# Reshaping a nanobody against a Halorubrum CopG family regulator

The target, a CopG family transcriptional regulator from Halorubrum (possibly one domain of it): MRNATSTRPKVVRVIDKYDLDDIGDEMVTEWTKPESTRRSCRELAEFFNIRVLDAALREAGIIWERSLVEECAAIIKDDTKSMTGYDLDRRGVDTDEVGGDMVSYQSIYTYLTEYRDITYEREVDDIRSRVASLQQIETKAETIATGIISHSVTHDQVHGVEPEVEVTMDCICNTCGSNTEMSVYLRNGGCPACSRST

The starting nanobody: QVQLQESGGGLVQAGGSLRLSCAASAASISTYEMGWYRQAPGKERAAAAAAGTDGSTRAADSVKGRFTISRDNAKNTVYLQMNSLKPEDTAVYYCAAFNWTISGRDYWGQGTQVTVSS

Both chains are numbered sequentially, without antibody conventions. The site combined a helical face of the target, bearing Glu26, Glu30, Phe47, Arg51, Asp54 and Arg58, with nearby Arg39 and the stretch from Ile62 to Arg66. The binder's CDR3 lay against the helices and target Arg66, while its CDR2 and framework met target Ile63 and Glu65.

Every structure here, and every gain or loss in binding, is a computational estimate rather than a measurement. Each mutant was built on the best design so far, the incumbent, and compared with it.

## R58K/T101I

Binder Arg58, in CDR2, lay against target Ile63 and the like-charged target Arg58, and hydrogen-bonded to the target's Ile62 backbone. Binder Thr101, in CDR3, touched target Glu26 and made a backbone hydrogen bond to Arg66. Predicted binding was greatly diminished, and the mutant could not be placed reliably. Lysine keeps the charge but may not reproduce arginine's flat packing surface.

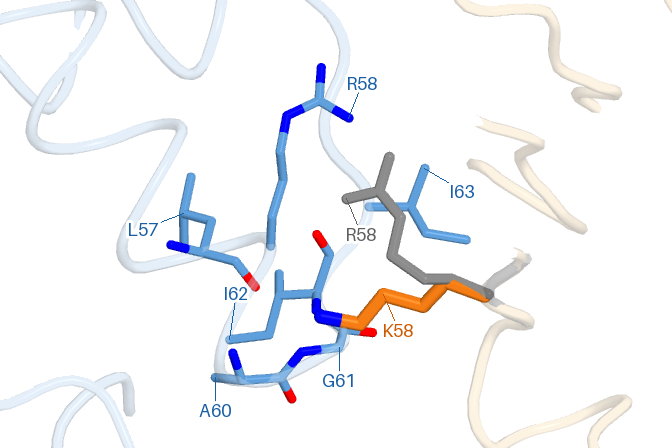
R58K overlaid on the earlier pose near target Arg58, Ile62 and Ile63, with the old side chain gray, the new one orange and target residues blue. Here and below, any dashes link polar atoms that lie close in one sampled model; the text counts only contacts that most of the models share.

## E33P/W100R/I102L/D106N

Binder Glu33, in CDR1, formed a salt bridge with target Arg58. In CDR3, Trp100 rested on target Asp54, Arg66 and Val69, Ile102 on Glu26, Glu30, Arg39 and Phe47, and Asp106 on Arg66. Modelled binding fell sharply, with no convincing complex. Removing an acid while adding arginine probably suited this arginine-rich surface poorly.

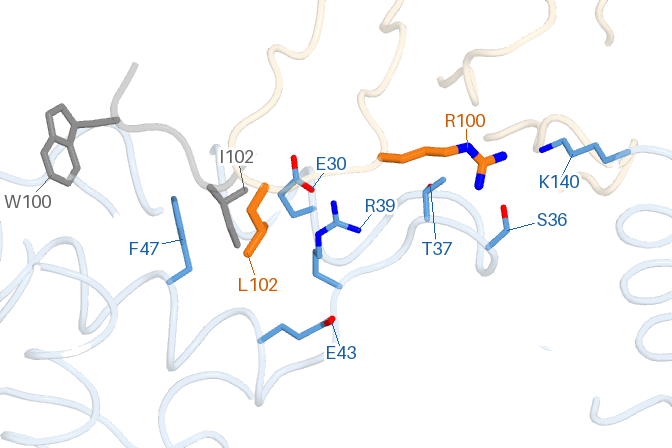
I102L and W100R, with target Glu30, Arg39 and Phe47.

## R58W/F98E/I102V/G104E

Binder Arg58 and Ile102 anchored separate patches, while Phe98 and Gly104 in CDR3 only grazed target Arg66. The predicted grip loosened drastically, leaving the pose uncertain. The new glutamates may have been repelled by target Glu65.

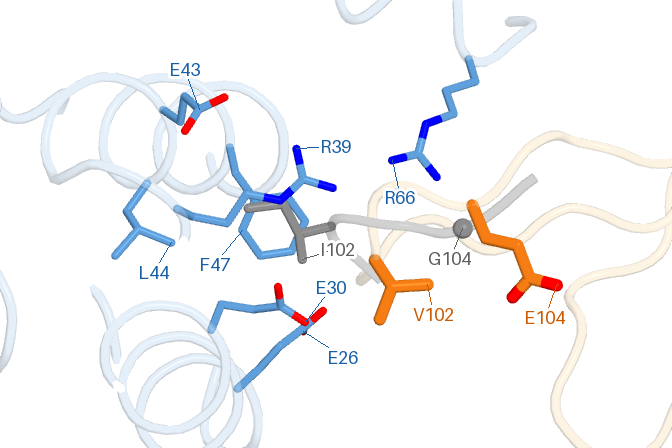
I102V and G104E on the earlier pose, near target Arg39, Phe47 and Arg66.

## A59P/N99G/S103A/D106Q

Binder Ala59 brushed target Gly61 and Ile63. Asn99 bonded through its backbone to target Arg66, which Asp106 also touched, and Ser103 hydrogen-bonded to target Arg39. Binding was expected to be much weaker, and no dependable pose emerged. Alanine lacks serine's hydroxyl, and glycine may have slackened CDR3.

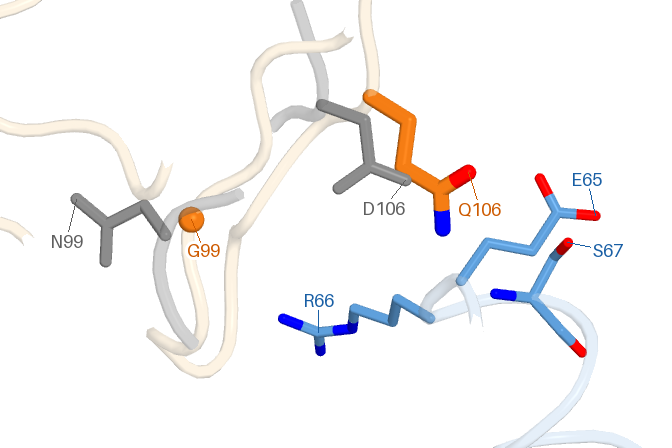
D106Q and N99G beside target Glu65, Arg66 and Ser67.

## T101S/I102L/S103T/D106P

These CDR3 positions spanned the target from Glu26 and Phe47 to Arg39 and Arg66. Computed binding was strongly reduced, and the placement became doubtful. Three changes were conservative, but proline restricts the backbone and could have bent the loop.

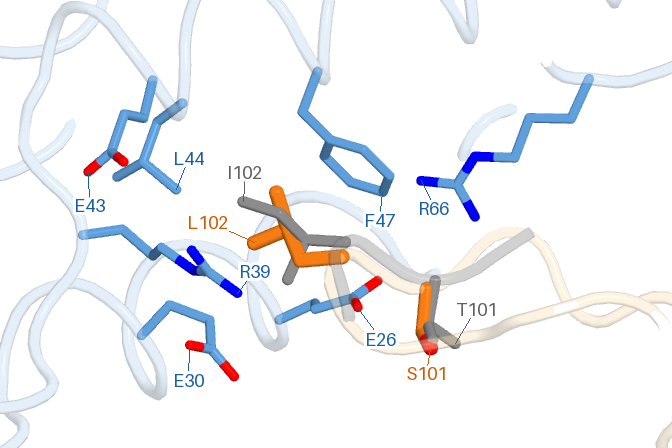
I102L and T101S near target Glu26, Arg39 and Phe47.

## R58D/A59R

Both binder positions faced target Ile63, with Arg58 also close to the target's own Arg58. The modelled grip loosened. The new Asp58 formed a salt bridge with that arginine and still touched Ile63, but lost the Ile62 backbone bond, while Arg59 made little contact.

Elsewhere, binder Ile102 gained a backbone bond to target Arg66, Asp106 left that residue, and framework Arg45 lost its salt bridge to target Glu65. Correcting the apparent charge clash seemingly did not repay these losses.

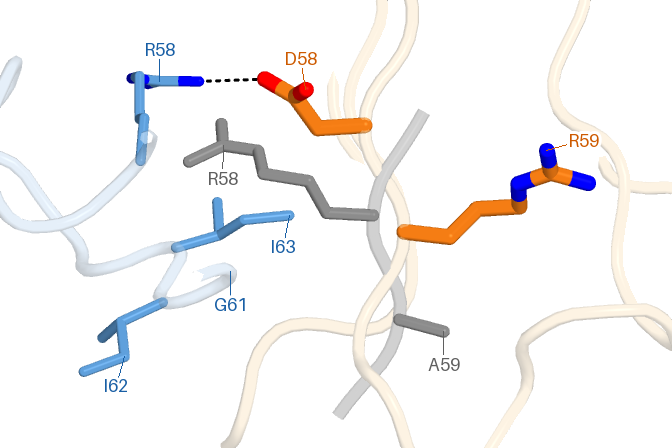
R58D and A59R beside target Arg58, Ile62 and Ile63.

## F98Y/W100S/I102R/G104K

Binder Trp100 and Ile102 supplied much of CDR3's packing, whereas Phe98 and Gly104 skimmed target Arg66. Predicted binding was severely diminished, with no settled pose. Two hydrophobic side chains had become polar, and the added positive charge probably sat badly among the target's arginines.

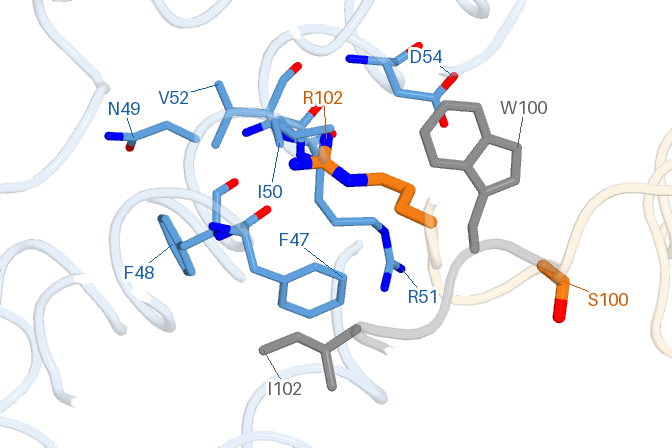
I102R and W100S on the earlier pose, near target Phe47, Arg51 and Asp54.

## I102T/S103A

Binder Ile102 and Ser103 both met target Arg39, and the isoleucine also covered Phe47. Modelled binding dropped steeply, and the complex was poorly defined. Threonine keeps the branching but offers less hydrophobic surface, a loss that the missing serine hydroxyl may have compounded.

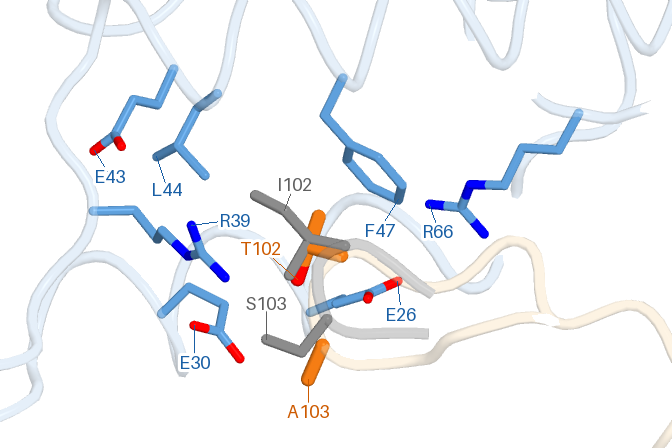
I102T and S103A on the earlier pose, near target Glu30, Arg39 and Phe47.

## A50I/R58E/N99D/G104I

Binder Ala50 and Arg58 shared target Ile63, while Asn99 and Gly104 lay by target Arg66. The computed grip weakened greatly, without a credible pose. Isoleucines replacing such small residues may have crowded the interface.

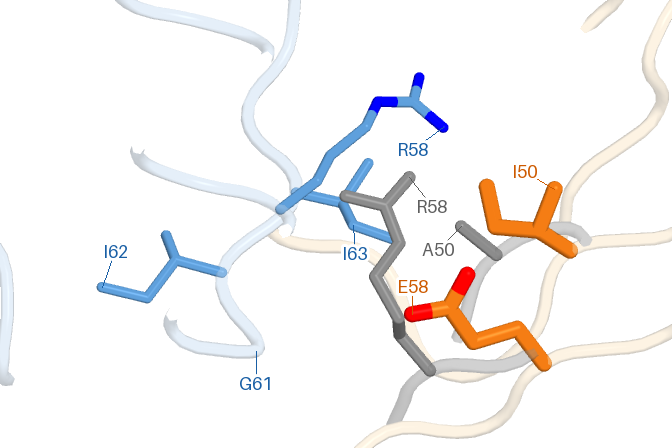
R58E and A50I near target Arg58, Ile62 and Ile63.

## A59D/W100Y/I102E/D106W

Binder Ala59 sat at the edge of the site, Trp100 and Asp106 touched target Arg66, and Ile102 lay by target Glu26 and Glu30. Expected binding was much diminished, and the binder found no clear position. Glu102 would have brought negative charge close to those acids.

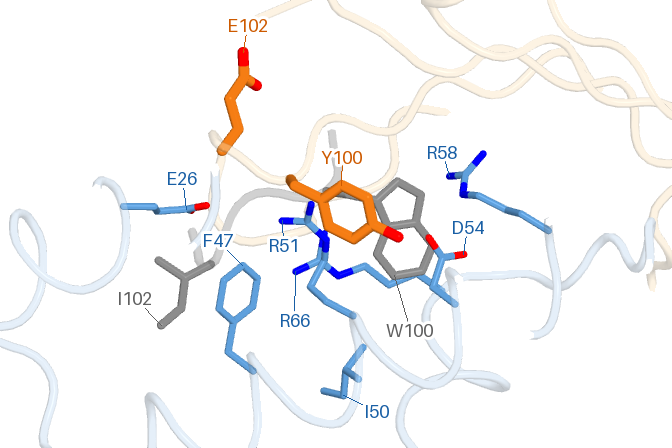
W100Y and I102E on the earlier pose, near target Glu26, Phe47 and Asp54.

## T31N/F98L/W100F/T101G

Binder Thr31, in CDR1, had no lasting contact. Phe98, Trp100 and Thr101 all bordered target Arg66, with Trp100 also making a backbone bond to Arg51. Predicted binding was reduced.

Phe100 kept the tryptophan's packing partners, added target Ile50 and bonded to Arg66 instead of Arg51. Gly101 kept its backbone bond but left target Glu26, and Asn31 stayed clear. Leu98 only grazed target Trp64 and Glu65, and framework Tyr37 lost contact with Glu65, so thinner packing there may have been the cost.

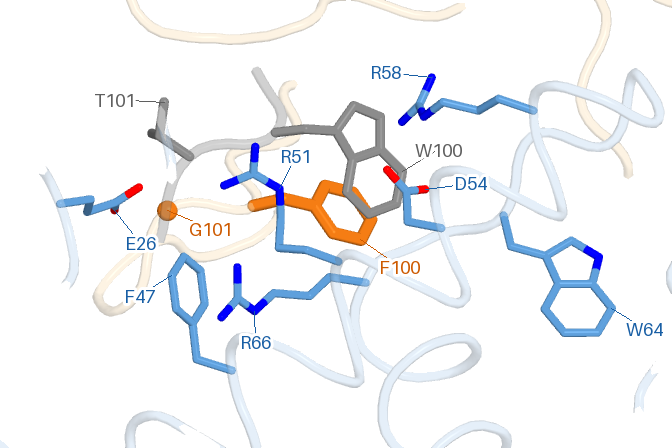
W100F and T101G with target Glu26, Arg51, Asp54 and Arg66.

## E33Y/T101I/I102R/G104L

Binder Glu33 paired with target Arg58, Thr101 and Ile102 touched target Glu26, and Gly104 lay near Arg66. The modelled hold was far looser, with no trustworthy pose. The salt bridge was forfeited, and three bulkier residues may have overfilled the loop's tip.

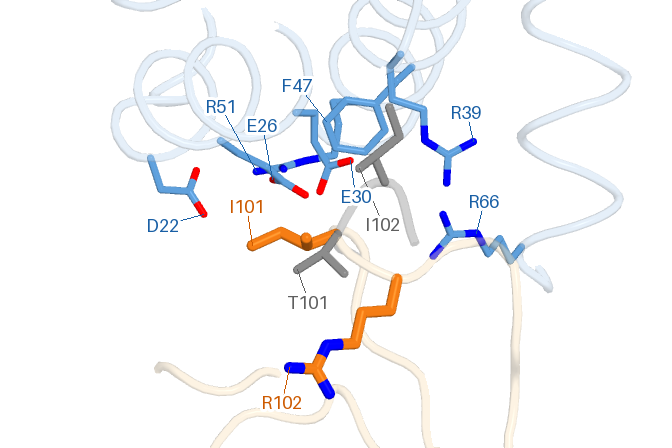
I102R and T101I on the earlier pose, near target Glu26, Arg39 and Phe47.

## E33I/T101D/I102P/D106E

Besides its Glu33 salt bridge, the binder had a backbone bond from Ile102 to target Glu26, with Thr101 alongside and Asp106 on target Arg66. Computed binding was heavily diminished, and the pose was unresolved. Proline cannot donate a backbone hydrogen bond, and Asp101 may have repelled Glu26.

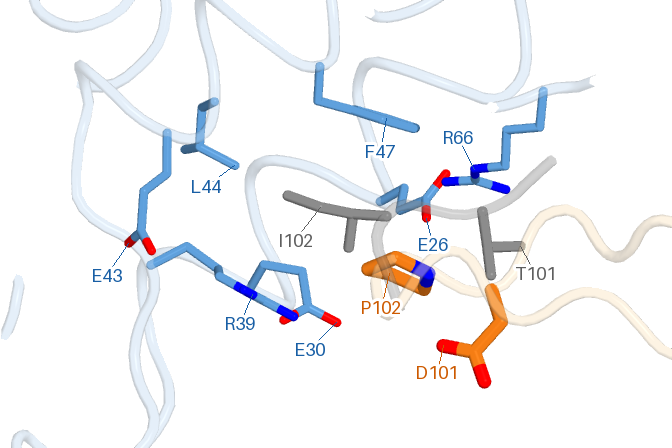
I102P and T101D on the earlier pose, near target Glu26, Phe47 and Arg66.

## N99D/T101R/I102V/G104S

Binder Asn99, Thr101 and Gly104 lined target Arg66, while Ile102 reached Phe47. Predicted binding fell a long way, leaving no firm placement. Arg101 could in principle pair with target Glu26, but would also have crowded Arg66.

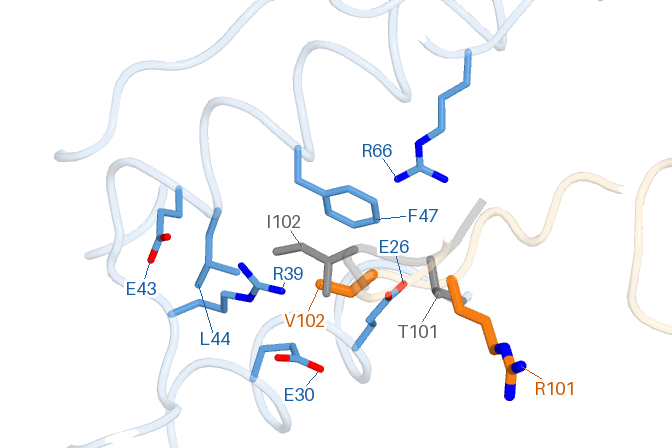
I102V and T101R on the earlier pose, near target Glu26, Phe47 and Arg66.

## F98W/T101G

Binder Phe98 scarcely reached target Arg66, while Thr101 bonded to it and touched Glu26. The predicted grip tightened, and this mutant became the incumbent.

Trp98 packed against target Glu65 and Arg66, and Gly101 retained the backbone bond. Binder Tyr37 gained hydrogen bonds to Glu65 and Trp100 reached target Ile50, although binder Arg45 lost its salt bridge. Glycine may have let the loop settle closer, but it had also appeared in the Leu98 mutant, so its value probably depended on its neighbours.

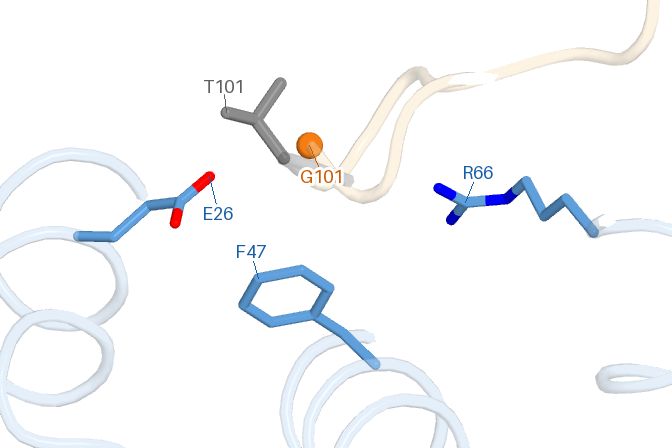
T101G with target Glu26, Phe47 and Arg66.

## T31N/W98F/W100L/D106T

In the new incumbent, Thr31 remained out of contact, Trp98 covered target Glu65 and Arg66, and Trp100 touched Ile50, Asp54, Arg66 and Val69. Binder Asp106 hydrogen-bonded to target Arg66 and Ser67 but lay near the like-charged Glu65. Modelled binding was enhanced, and all four changes were carried forward.

The restored Phe98 kept the tryptophan's contacts, Leu100 packed on target Arg51, Asp54 and Arg66, and Asn31 still touched nothing steadily. Thr106 hydrogen-bonded to Glu65 and the Arg66 backbone. Relief of the acid pairing plausibly helped offset the loss of binder Tyr37's hydrogen bonds and Ala50's contact with target Ile63, though no change was tested alone.

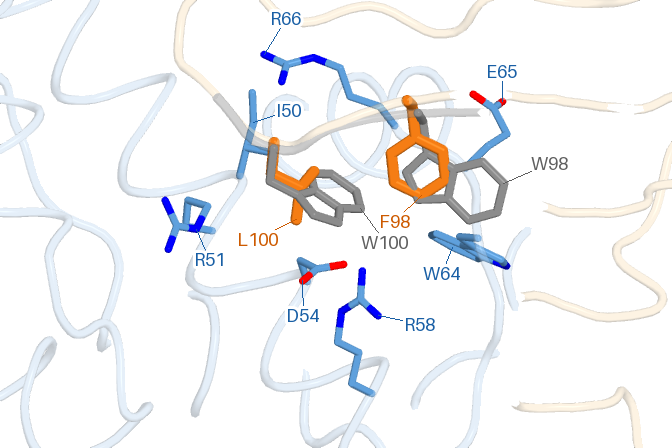
W100L and W98F with target Arg51, Asp54, Glu65 and Arg66.

## R58N/G101F/I102L/R105K

Binder Arg58 still held target Ile62 and Ile63, and Ile102 covered target Glu30, Arg39 and Phe47. Gly101 bonded to target Arg66, which Arg105 merely brushed. Expected binding declined sharply, with no reliable complex. Phenylalanine may not have fitted where glycine had sat.

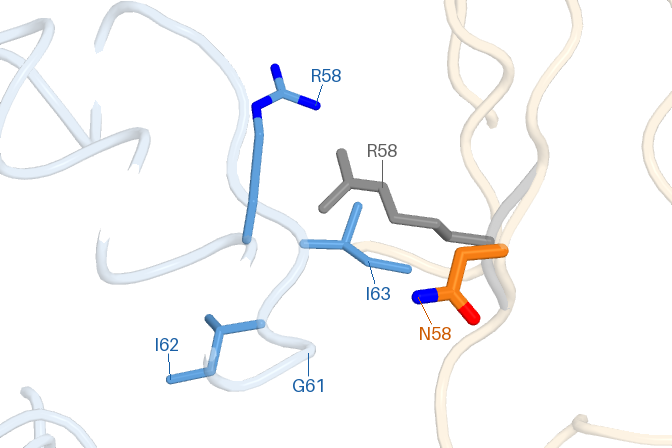
R58N on the earlier pose, beside target Arg58, Ile62 and Ile63.

## I102N/T106H

Binder Ile102 lay on target Phe47, and Thr106 bridged target Glu65 and Arg66. The computed grip was greatly loosened, and the pose became uncertain. Asparagine is a poor partner for that aromatic ring, and histidine may have missed threonine's hydrogen bonds.

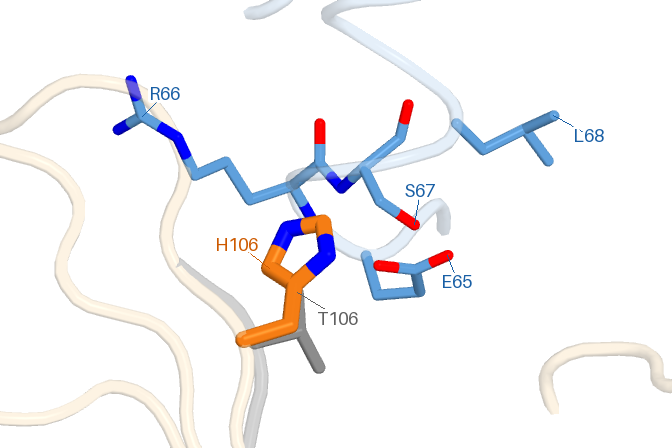
T106H on the earlier pose, beside target Glu65, Arg66 and Ser67.

## The resulting design and what the target wants

The best design overall carried T31N/W100L/T101G/D106T, with position 98 back at phenylalanine: QVQLQESGGGLVQAGGSLRLSCAASAASISNYEMGWYRQAPGKERAAAAAAGTDGSTRAADSVKGRFTISRDNAKNTVYLQMNSLKPEDTAVYYCAAFNLGISGRTYWGQGTQVTVSS

Its interface was modelled with confidence, and its predicted binding was far better than that of the starting design.

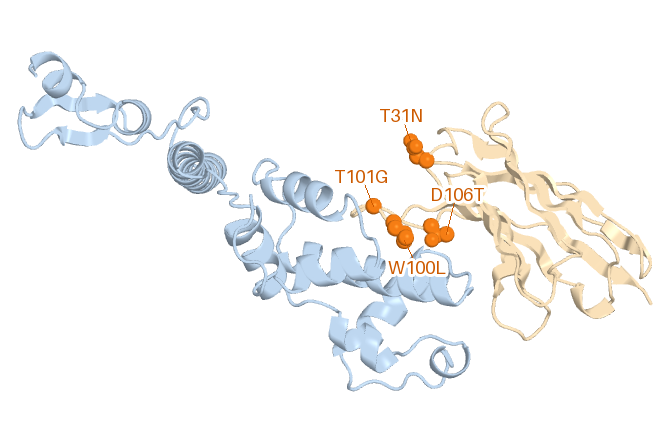
The final complex, with the target pale blue, the binder pale orange and side chains that differ from the start as orange spheres.

The predictions favor a CDR3 that wraps target Arg66, with backbone hydrogen bonds from binder positions 99, 101 and 104. They favor an aromatic residue at 98, a hydrophobic one such as leucine at 100, glycine at 101 and 104, and neutral threonine at 106 facing target Glu65. Isoleucine at 102 against target Phe47 and serine at 103 against target Arg39 complete the loop. Every mutant that replaced Ile102 lost its defined pose, even with leucine or valine, although each carried other changes.

Outside CDR3, the models favor keeping binder Glu33 paired with target Arg58, binder Arg58 and Ala47 on target Ile63, and binder Tyr37 and Trp108 on target Glu65. They disfavor prolines, added charge or bulk at the CDR3 tip, and reversing binder Arg58 just to gain a salt bridge. Because the changes always came in groups, these preferences are firmer as a set than singly.